Edits to an antibody Fv against a Pseudomonas tail fiber assembly protein

Target, a Pseudomonas tail fiber assembly protein or one domain of it: MNRYACADGMNGKVTALVDAEQAPTPIAPWIFWVDVTGNTEIRVGWKAEQIDDVWTFTEPPYEELLNQALGRTQQFLEEAGRWLMFNPLPYKIDLGIASPSDEALLLAYKQYVVAVSEVKNQPSYPRNINWPVVPW

Starting Fv, heavy chain (HC) and light chain (LC): VH: EVQLLESGGGLVQPGGSLRLSCAASGFTFSDYAMSWVRQAPGKGLEWVSAILRAESFKYYADSVKGRFTISRDNSKNTLYLQMNSLRDEDTAVYYCAKAGETETSLFLDDWGQGTLVTVSS VL: DIQMTQSPSSLSASVGDRVTITCQASQDIGKRLNWYQQRPGKAPKLLIFEATTLHTGVPSRFSGSGSGTDFTFTISSLQPEDIATYYCQQDKTVRQTFGQGTKLEIK

Computed backbone of the complex, before any changes:
Amino acid sequence: MNRYACADGMNGKVTALVDAEQAPTPIAPWIFWVDVTGNTEIRVGWKAEQIDDVWTFTEPPYEELLNQALGRTQQFLEEAGRWLMFNPLPYKIDLGIASPSDEALLLAYKQYVVAVSEVKNQPSYPRNINWPVVPW
Amino acid sequence: EVQLLESGGGLVQPGGSLRLSCAASGFTFSDYAMSWVRQAPGKGLEWVSAILRAESFKYYADSVKGRFTISRDNSKNTLYLQMNSLRDEDTAVYYCAKAGETETSLFLDDWGQGTLVTVSS
Amino acid sequence: DIQMTQSPSSLSASVGDRVTITCQASQDIGKRLNWYQQRPGKAPKLLIFEATTLHTGVPSRFSGSGSGTDFTFTISSLQPEDIATYYCQQDKTVRQTFGQGTKLEIK
């Protein structure tokens, strides 16, 4: 079992970390899956540098980590709002046509939005964030 | 209208240095990877160096590694190639080229007119 | 690095002939293969990208085919303005290596 970091040559950052026996297939020439087996420090959002075959990964300054966290929070809340616009669960409830699964999904939606909005309260914020999983 | 204009070529002795510039206009320079490609007189195209949208990602042909340095200044829309320890085999026309769409591949859809570098004793 | 081998190195053909140039990659590059035209004294010009897609403004007599390691470039009916050197190039990797070129002359 190896650990691979996805380095993106378009934004200069680590965009994913995976554990796998083999490196994932790159989706584009500027996407690199780098063997970082044994490295417990690298995080998504870290800066990546490649000069030929030499890789360097560095943690961003605290302010940049905070800006990344704020940006991701906004993105997730916007995606949730957009999803609810196309899946109008509150209106189904108001109109009396919601199923029990609609009601359960709306509850999960509410829990997700609250959890995302409160990631700043996590002990390792903004350096290491446990993002809520999308319920839909 | 994409325009790429190379400059900085000339005659230099072996072991000398030159800095090539490529002034870009007609597109959002900072959104694209850029490459240098050279062509020795009467010979084919040789890829020399590339720099991705993130300037911390740089690549060099083995023939120039350690001697040439690619860089970009997005505030001036300019690509650079610093050439040190020049050799006779570096004599070529040097082209600046822009990569195309960022989603699918790094094909070179726009090229400059080239600038001639002559390395001769 | 991925090596690109073109064949032939040169050829002569008459106006109206069908011309075929091949390019072989040293490893599987999928469809990440581009074709360039360089007329004498001019900068190269992109003709085809992703093995088969014509770049904007390129005449339909030009075509490309292939995937994996073997690629073909075709001019269906050679015109006098097609005198040039043609290059293939892989962009599977950021180290965008070129074939050695094929010089096309009109008889």

The site comprises loop residues Gly9 to Asn11 and Pro26 to Trp30, with neighbouring strand residues including Phe32, Ala48 to Gln50 and Trp55. HC CDR-H2 lies against Gly9, Met10 and the strands, while CDR-H3 and the LC meet the loop around Pro29. Numbering is sequential along each chain, and residues without an HC or LC label belong to the target. All structures and outcomes come from computational prediction, not measurement, and real binding may differ.

Candidate 1 combines HC F57L and LC V94F, and predicted binding worsens sharply. In the starting design, HC Phe57 lies among Asp8, Gly9, Phe32, Ala48, Gln50 and Trp55, and LC Val94 rests against Pro29. The edited Fv cannot be placed reliably, so the loss cannot be traced to particular contacts or to either edit.

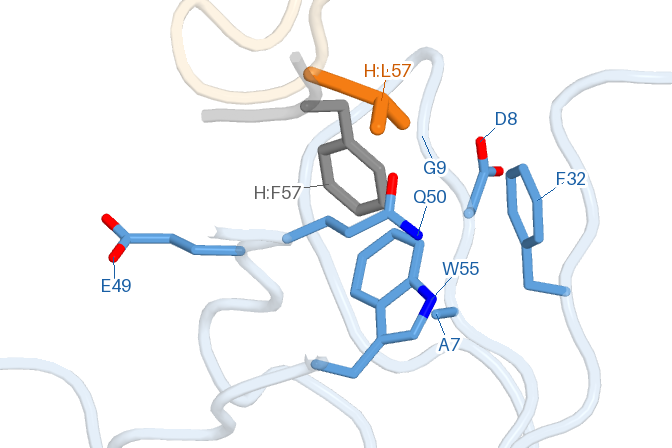
HC F57L near Gly9, Phe32 and Trp55, with the old side chain gray, the new one orange and target residues blue. These views use one predicted model apiece and draw its polar contacts as dashes; some don't hold up in repeat predictions, and the text doesn't count them.

Candidate 2, HC K58T with HC T104Y, is predicted to bind more strongly than the running best. HC Lys58 only grazes Gln50 and Asp52, and threonine makes no lasting contact. HC Tyr104 extends the threonine's light contact with Pro29 and Trp30 to Ile27 and Ala28, and HC Arg53 gains a hydrogen bond to Asn11. The larger ring may cover the loop better, although neither edit is isolated. Both are carried forward.

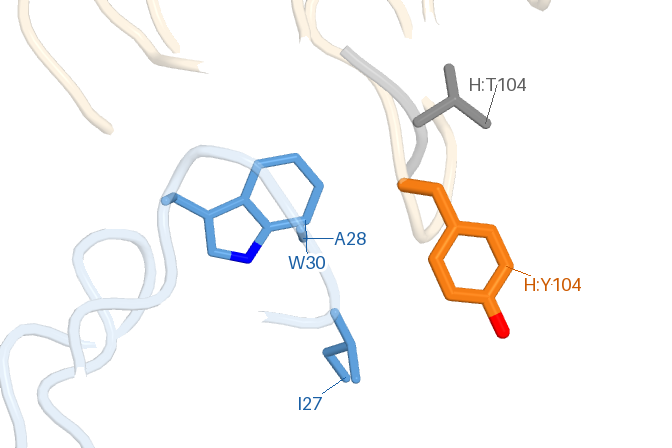
HC T104Y beside Ile27, Ala28 and Trp30.

Candidate 3, with HC F57M, Y104W and L106V, renders the Fv far less potent at binding in the prediction. These edits alter the ring beside Phe32 and Trp55 together with CDR-H3 residues facing Pro29 and Trp30. Disturbing both patches may be too much, but no dependable binding geometry emerges to test that idea.

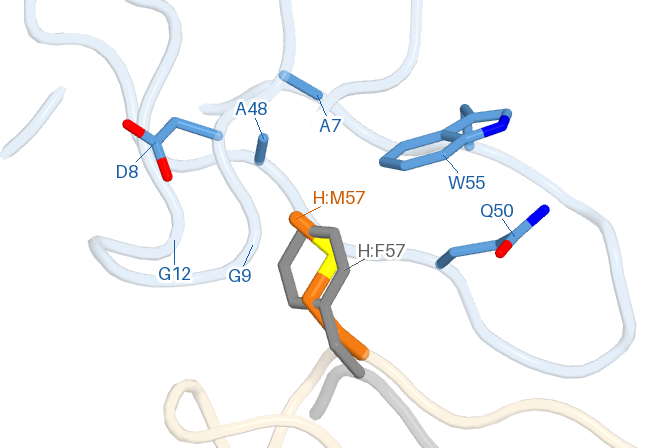
HC F57M with Gly9, Ala48, Gln50 and Trp55.

In candidate 4, the HC Y59H and S105T changes seem to hurt predicted binding. HC His59 still meets Phe32 but lacks the tyrosine's hydrogen bond to Gln50, while HC Thr105, like serine, only brushes the Trp30 loop. The HC Arg53 bond to Asn11 and the LC Val94 contact with Pro29 also disappear. Histidine's shorter reach is a plausible cause, though it is not tested alone.

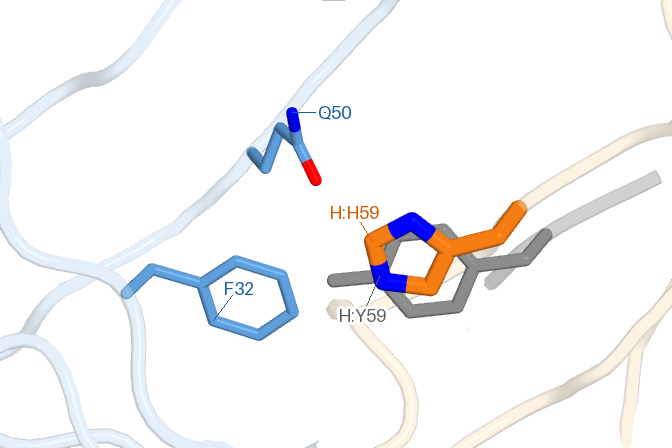
HC Y59H beside Phe32 and Gln50.

The verdict on candidate 5, HC A33P, is improved predicted binding. Alanine at this CDR-H1 position scarcely reaches Met10, whereas proline sits against it. The compact ring probably supplies a nonpolar surface for the methionine and may also stiffen the CDR. The gain comes despite loss of the HC Arg53 bond to Asn11, and the edit is kept.

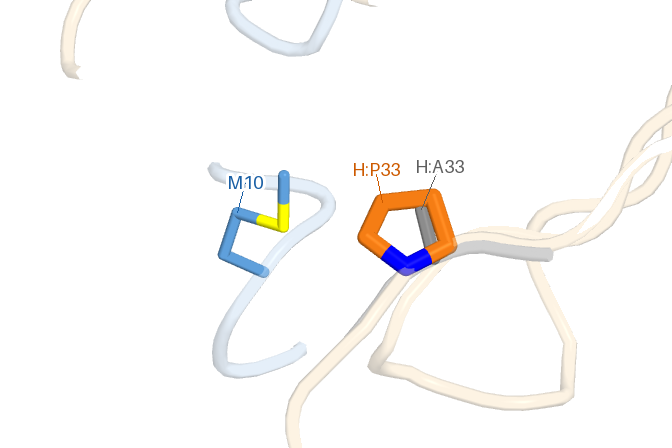
HC A33P beside Met10.

Candidate 6 brings together HC E101Y, LC D91W and LC Q96M, and modelled binding improves. HC Glu101 has no stable contact, but tyrosine lies against Met10 and Trp30, nonpolar partners well suited to an aromatic ring. LC position 91 still only skims Pro29, and LC position 96 stays out of contact. Elsewhere, HC Ser56 gains a hydrogen bond to the Gln50 backbone, HC Tyr104 settles against Ile27, and LC Val94 trades Pro29 for Phe32. The new tyrosine is an appealing explanation, but credit belongs to the set, and all three edits join the running best.

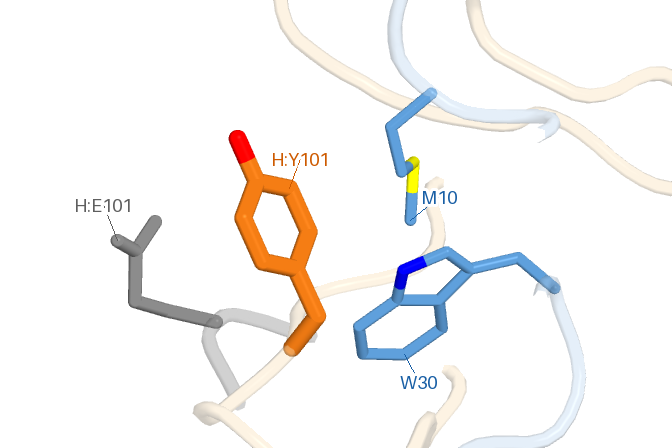
HC E101Y with Met10 and Trp30.

Candidate 7, HC S105N, is computed to be about equivalent to the running best. Serine lightly touches Pro29 and Trp30, and asparagine only Trp30. This marginal position apparently accepts either small polar residue, and serine stays.

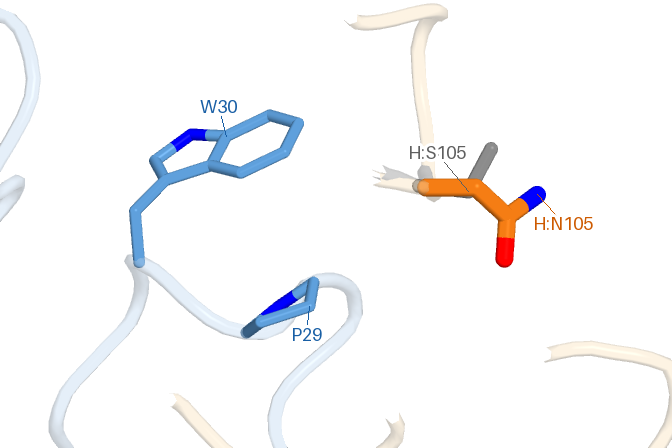
HC S105N near Pro29 and Trp30.

Candidate 8, HC F57M with HC S105F, makes the Fv a less potent binder in the model. HC Met57 retains Gly9, Ala48 and Trp55 but loses Phe32, suggesting that a flexible chain replaces the flat ring incompletely. HC Phe105 merely brushes Trp30 despite its bulk. Either edit could contribute to the decline.

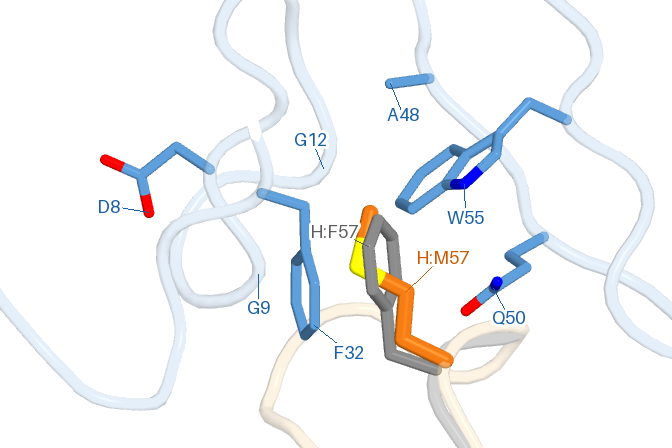
HC F57M among Gly9, Phe32, Ala48 and Trp55.

In candidate 9, HC Y101F, LC R32Q and LC K92H together seem to do little to predicted binding. HC Phe101 keeps Met10 and Trp30, which suggests that the ring matters more than the hydroxyl. LC Gln32 gives up the arginine's hydrogen bond to the Ile27 backbone, and LC position 92 remains at the fringe of Pro29. That bond may be dispensable, unless the other edits compensate. None is adopted.

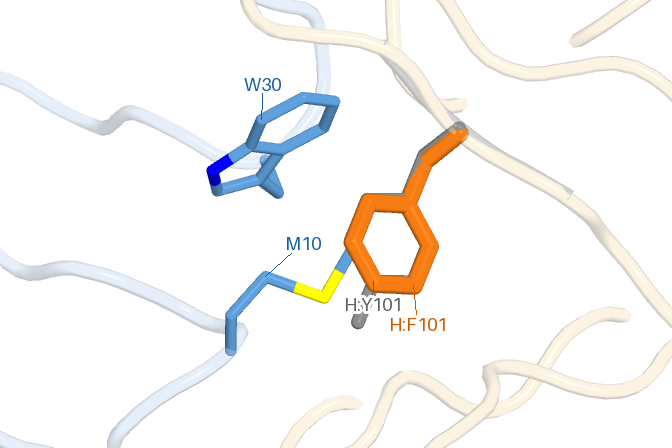
HC Y101F with Met10 and Trp30.

For candidate 10, HC R53I with LC W91M, the verdict is essentially unchanged predicted binding. HC Arg53 lies against Met10 and hydrogen bonds to its backbone. Isoleucine preserves the nonpolar contact and forms a backbone-to-backbone bond with Gly9, so a positive charge appears unnecessary here. LC Met91 is as peripheral to Pro29 as tryptophan, and the running best stands.

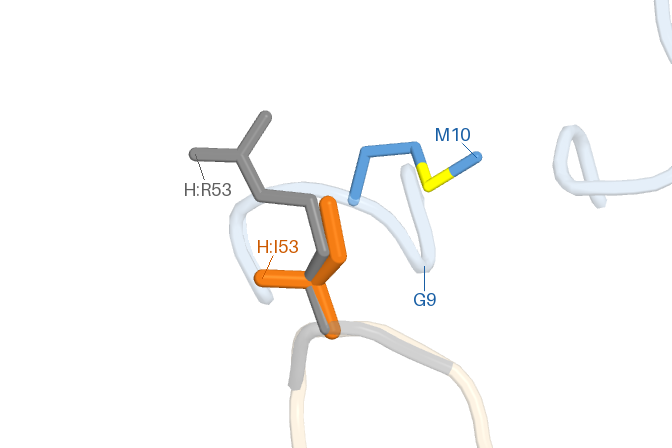
HC R53I beside Gly9 and Met10.

Candidate 11 carries HC S56V alone, and expected binding worsens. Valine still contacts Glu49, but the hydrogen bond to the Gln50 backbone is gone. A small hydroxyl side chain probably suits this exposed strand backbone better than a branched hydrocarbon does.

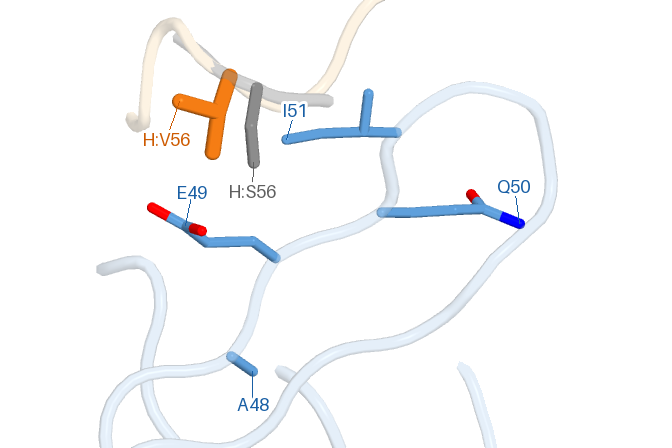
HC S56V beside Ala48, Glu49, Gln50 and Ile51.

Candidate 12, LC T93L, is roughly equivalent to the running best in predicted binding. Threonine grazes Pro29, whereas leucine reaches Pro26, and LC Trp91 now rests against Pro29. The added nonpolar contact brings no evident benefit, for reasons the contacts do not reveal, and the edit is left out.

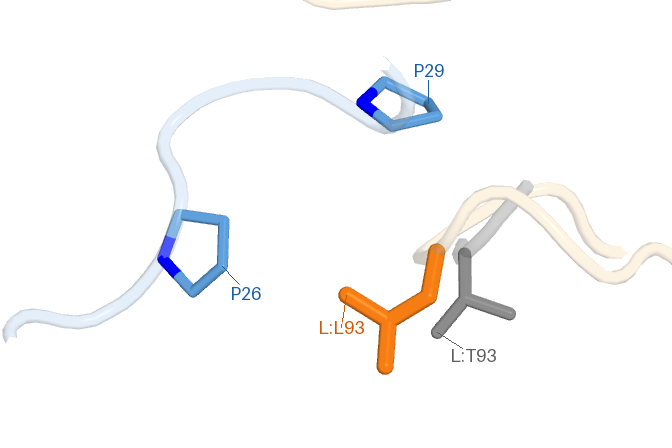
LC T93L near Pro26 and Pro29.

Candidate 13, HC S56H with HC L106W, is expected to render the Fv less potent at binding. HC His56 hydrogen bonds to Glu49 instead of the Gln50 backbone. HC Trp106 adds Met10 to the leucine's contacts with Pro29 and Trp30, but HC Leu52 and LC Val94 both lose Phe32. As with valine at HC position 56, the missing backbone bond may matter, and the bulky tryptophan may also shift the fit.

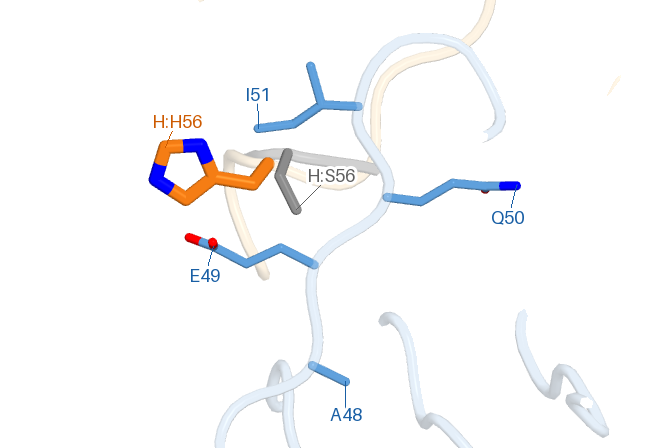
HC S56H with Glu49, Gln50 and their neighbours.

In candidate 14, the HC L52R and Y101V changes seem to hurt predicted binding severely. In the running best, HC Leu52 sits among Gly9, Trp30 and Phe32, and HC Tyr101 covers Met10 and Trp30. Placing a charge in the first patch and shrinking the cover on the second could each be costly, but the resulting complex is too uncertain to interpret.

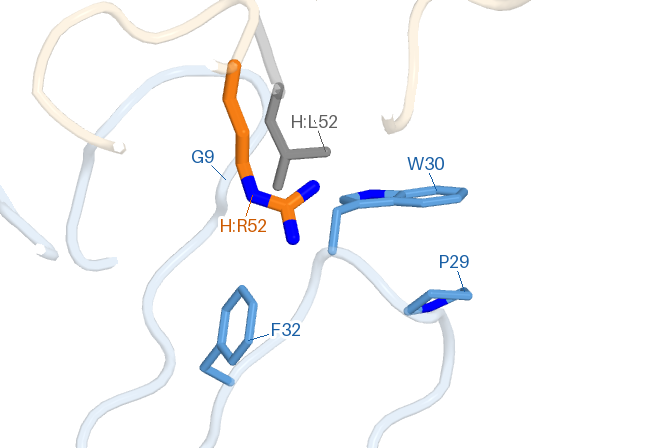
HC L52R with Gly9, Pro29, Trp30 and Phe32.

The verdict on candidate 15, HC R53H, A54L and Y101R, is greatly reduced predicted binding. HC His53 keeps the arginine's interactions with Met10, and HC Arg101 still reaches Met10 and Trp30, though with a charged group. HC Leu54 touches Asn11 but loses the alanine's backbone bond to Gly9. HC Leu52 also parts from Trp30 and Phe32, and HC Ser56 from Glu49. This suggests a displaced CDR-H2, without singling out one edit.

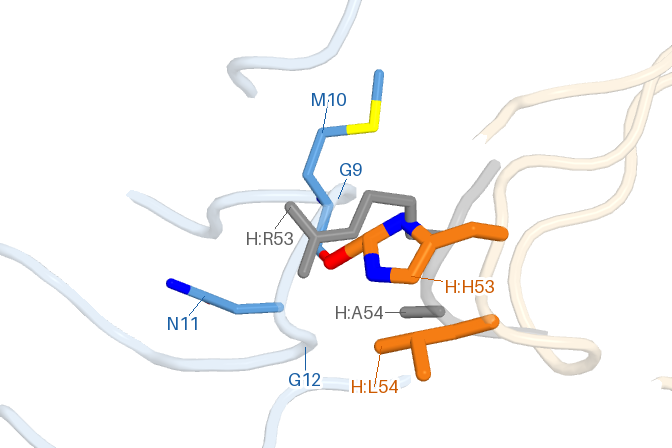
HC A54L and R53H beside Gly9, Met10, Asn11 and Gly12.

Candidate 16 makes HC F57L by itself, and computed binding worsens. Leucine keeps Gly9 and Trp55 and picks up Gln50, but loses Phe32 and Ala48, while LC Val94 also leaves Phe32. Together with the methionine variants, this suggests that the pocket prefers a broad aromatic ring to an aliphatic side chain.

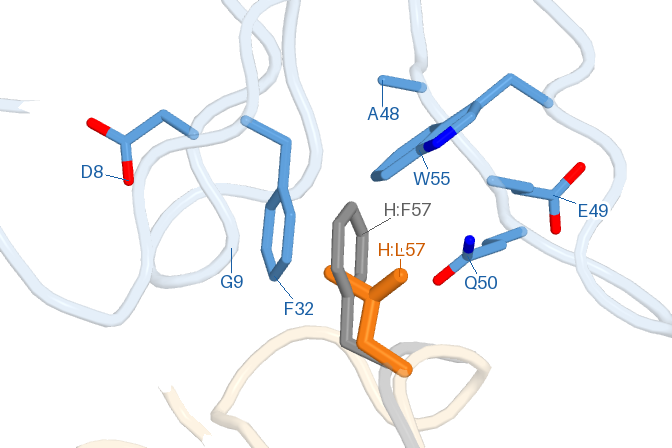
HC F57L among Gly9, Phe32, Ala48, Gln50 and Trp55.

Candidate 17, HC P33L with HC Y59A, is predicted to bind much more weakly than the running best. Neither new residue holds a contact, so the proline's fit against Met10 and the tyrosine's interactions with Phe32 and Gln50 all vanish. HC Ser56 also loses its bond to the Gln50 backbone. Both edits remove plausible supports, and their shares cannot be separated.

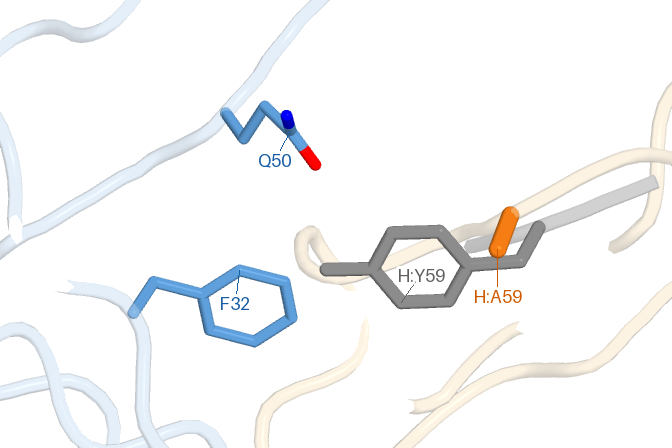
HC Y59A near Phe32 and Gln50.

The best design overall is candidate 6, which carries HC A33P, K58T, E101Y and T104Y with LC D91W and Q96M. It is predicted to bind far better than the starting Fv, through a confidently modelled interface that also includes a salt bridge from framework HC Lys65 to Asp53.

Final sequence: VH: EVQLLESGGGLVQPGGSLRLSCAASGFTFSDYPMSWVRQAPGKGLEWVSAILRAESFTYYADSVKGRFTISRDNSKNTLYLQMNSLRDEDTAVYYCAKAGYTEYSLFLDDWGQGTLVTVSS VL: DIQMTQSPSSLSASVGDRVTITCQASQDIGKRLNWYQQRPGKAPKLLIFEATTLHTGVPSRFSGSGSGTDFTFTISSLQPEDIATYYCQQWKTVRMTFGQGTKLEIK

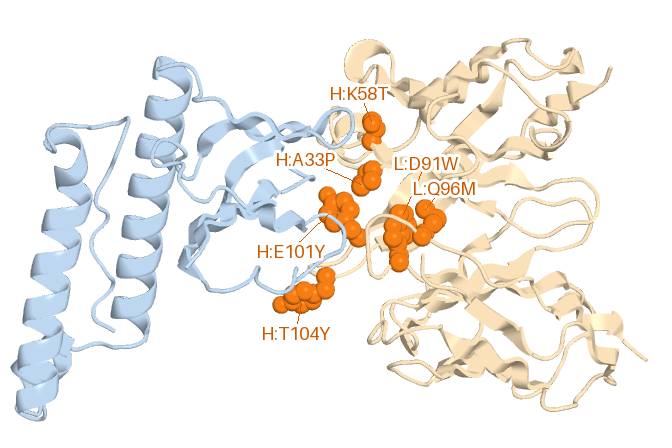
The final complex, with the target pale blue, the binder pale orange and side chains that differ from the start shown as orange spheres.

For this target, the predictions favor nonpolar cover over Met10, Trp30 and Phe32, bordered by hydrogen bonds to the target backbone. Single edits support proline at HC 33 against Met10, serine at HC 56 for the Gln50 backbone, and phenylalanine at HC 57 between Phe32 and Trp55. Combined edits point less directly to an aromatic ring at HC 101, tyrosine at HC 59 and HC 104, leucine at HC 52 and HC 106, and a small residue at HC 54 that preserves the backbone bond to Gly9. HC 53, HC 105 and LC 91 to 93 appear more tolerant. The predictions argue against replacing the HC 57 ring with an aliphatic chain, enlarging HC 54 or HC 56, shortening HC 59, or placing charge at HC 52 or HC 101.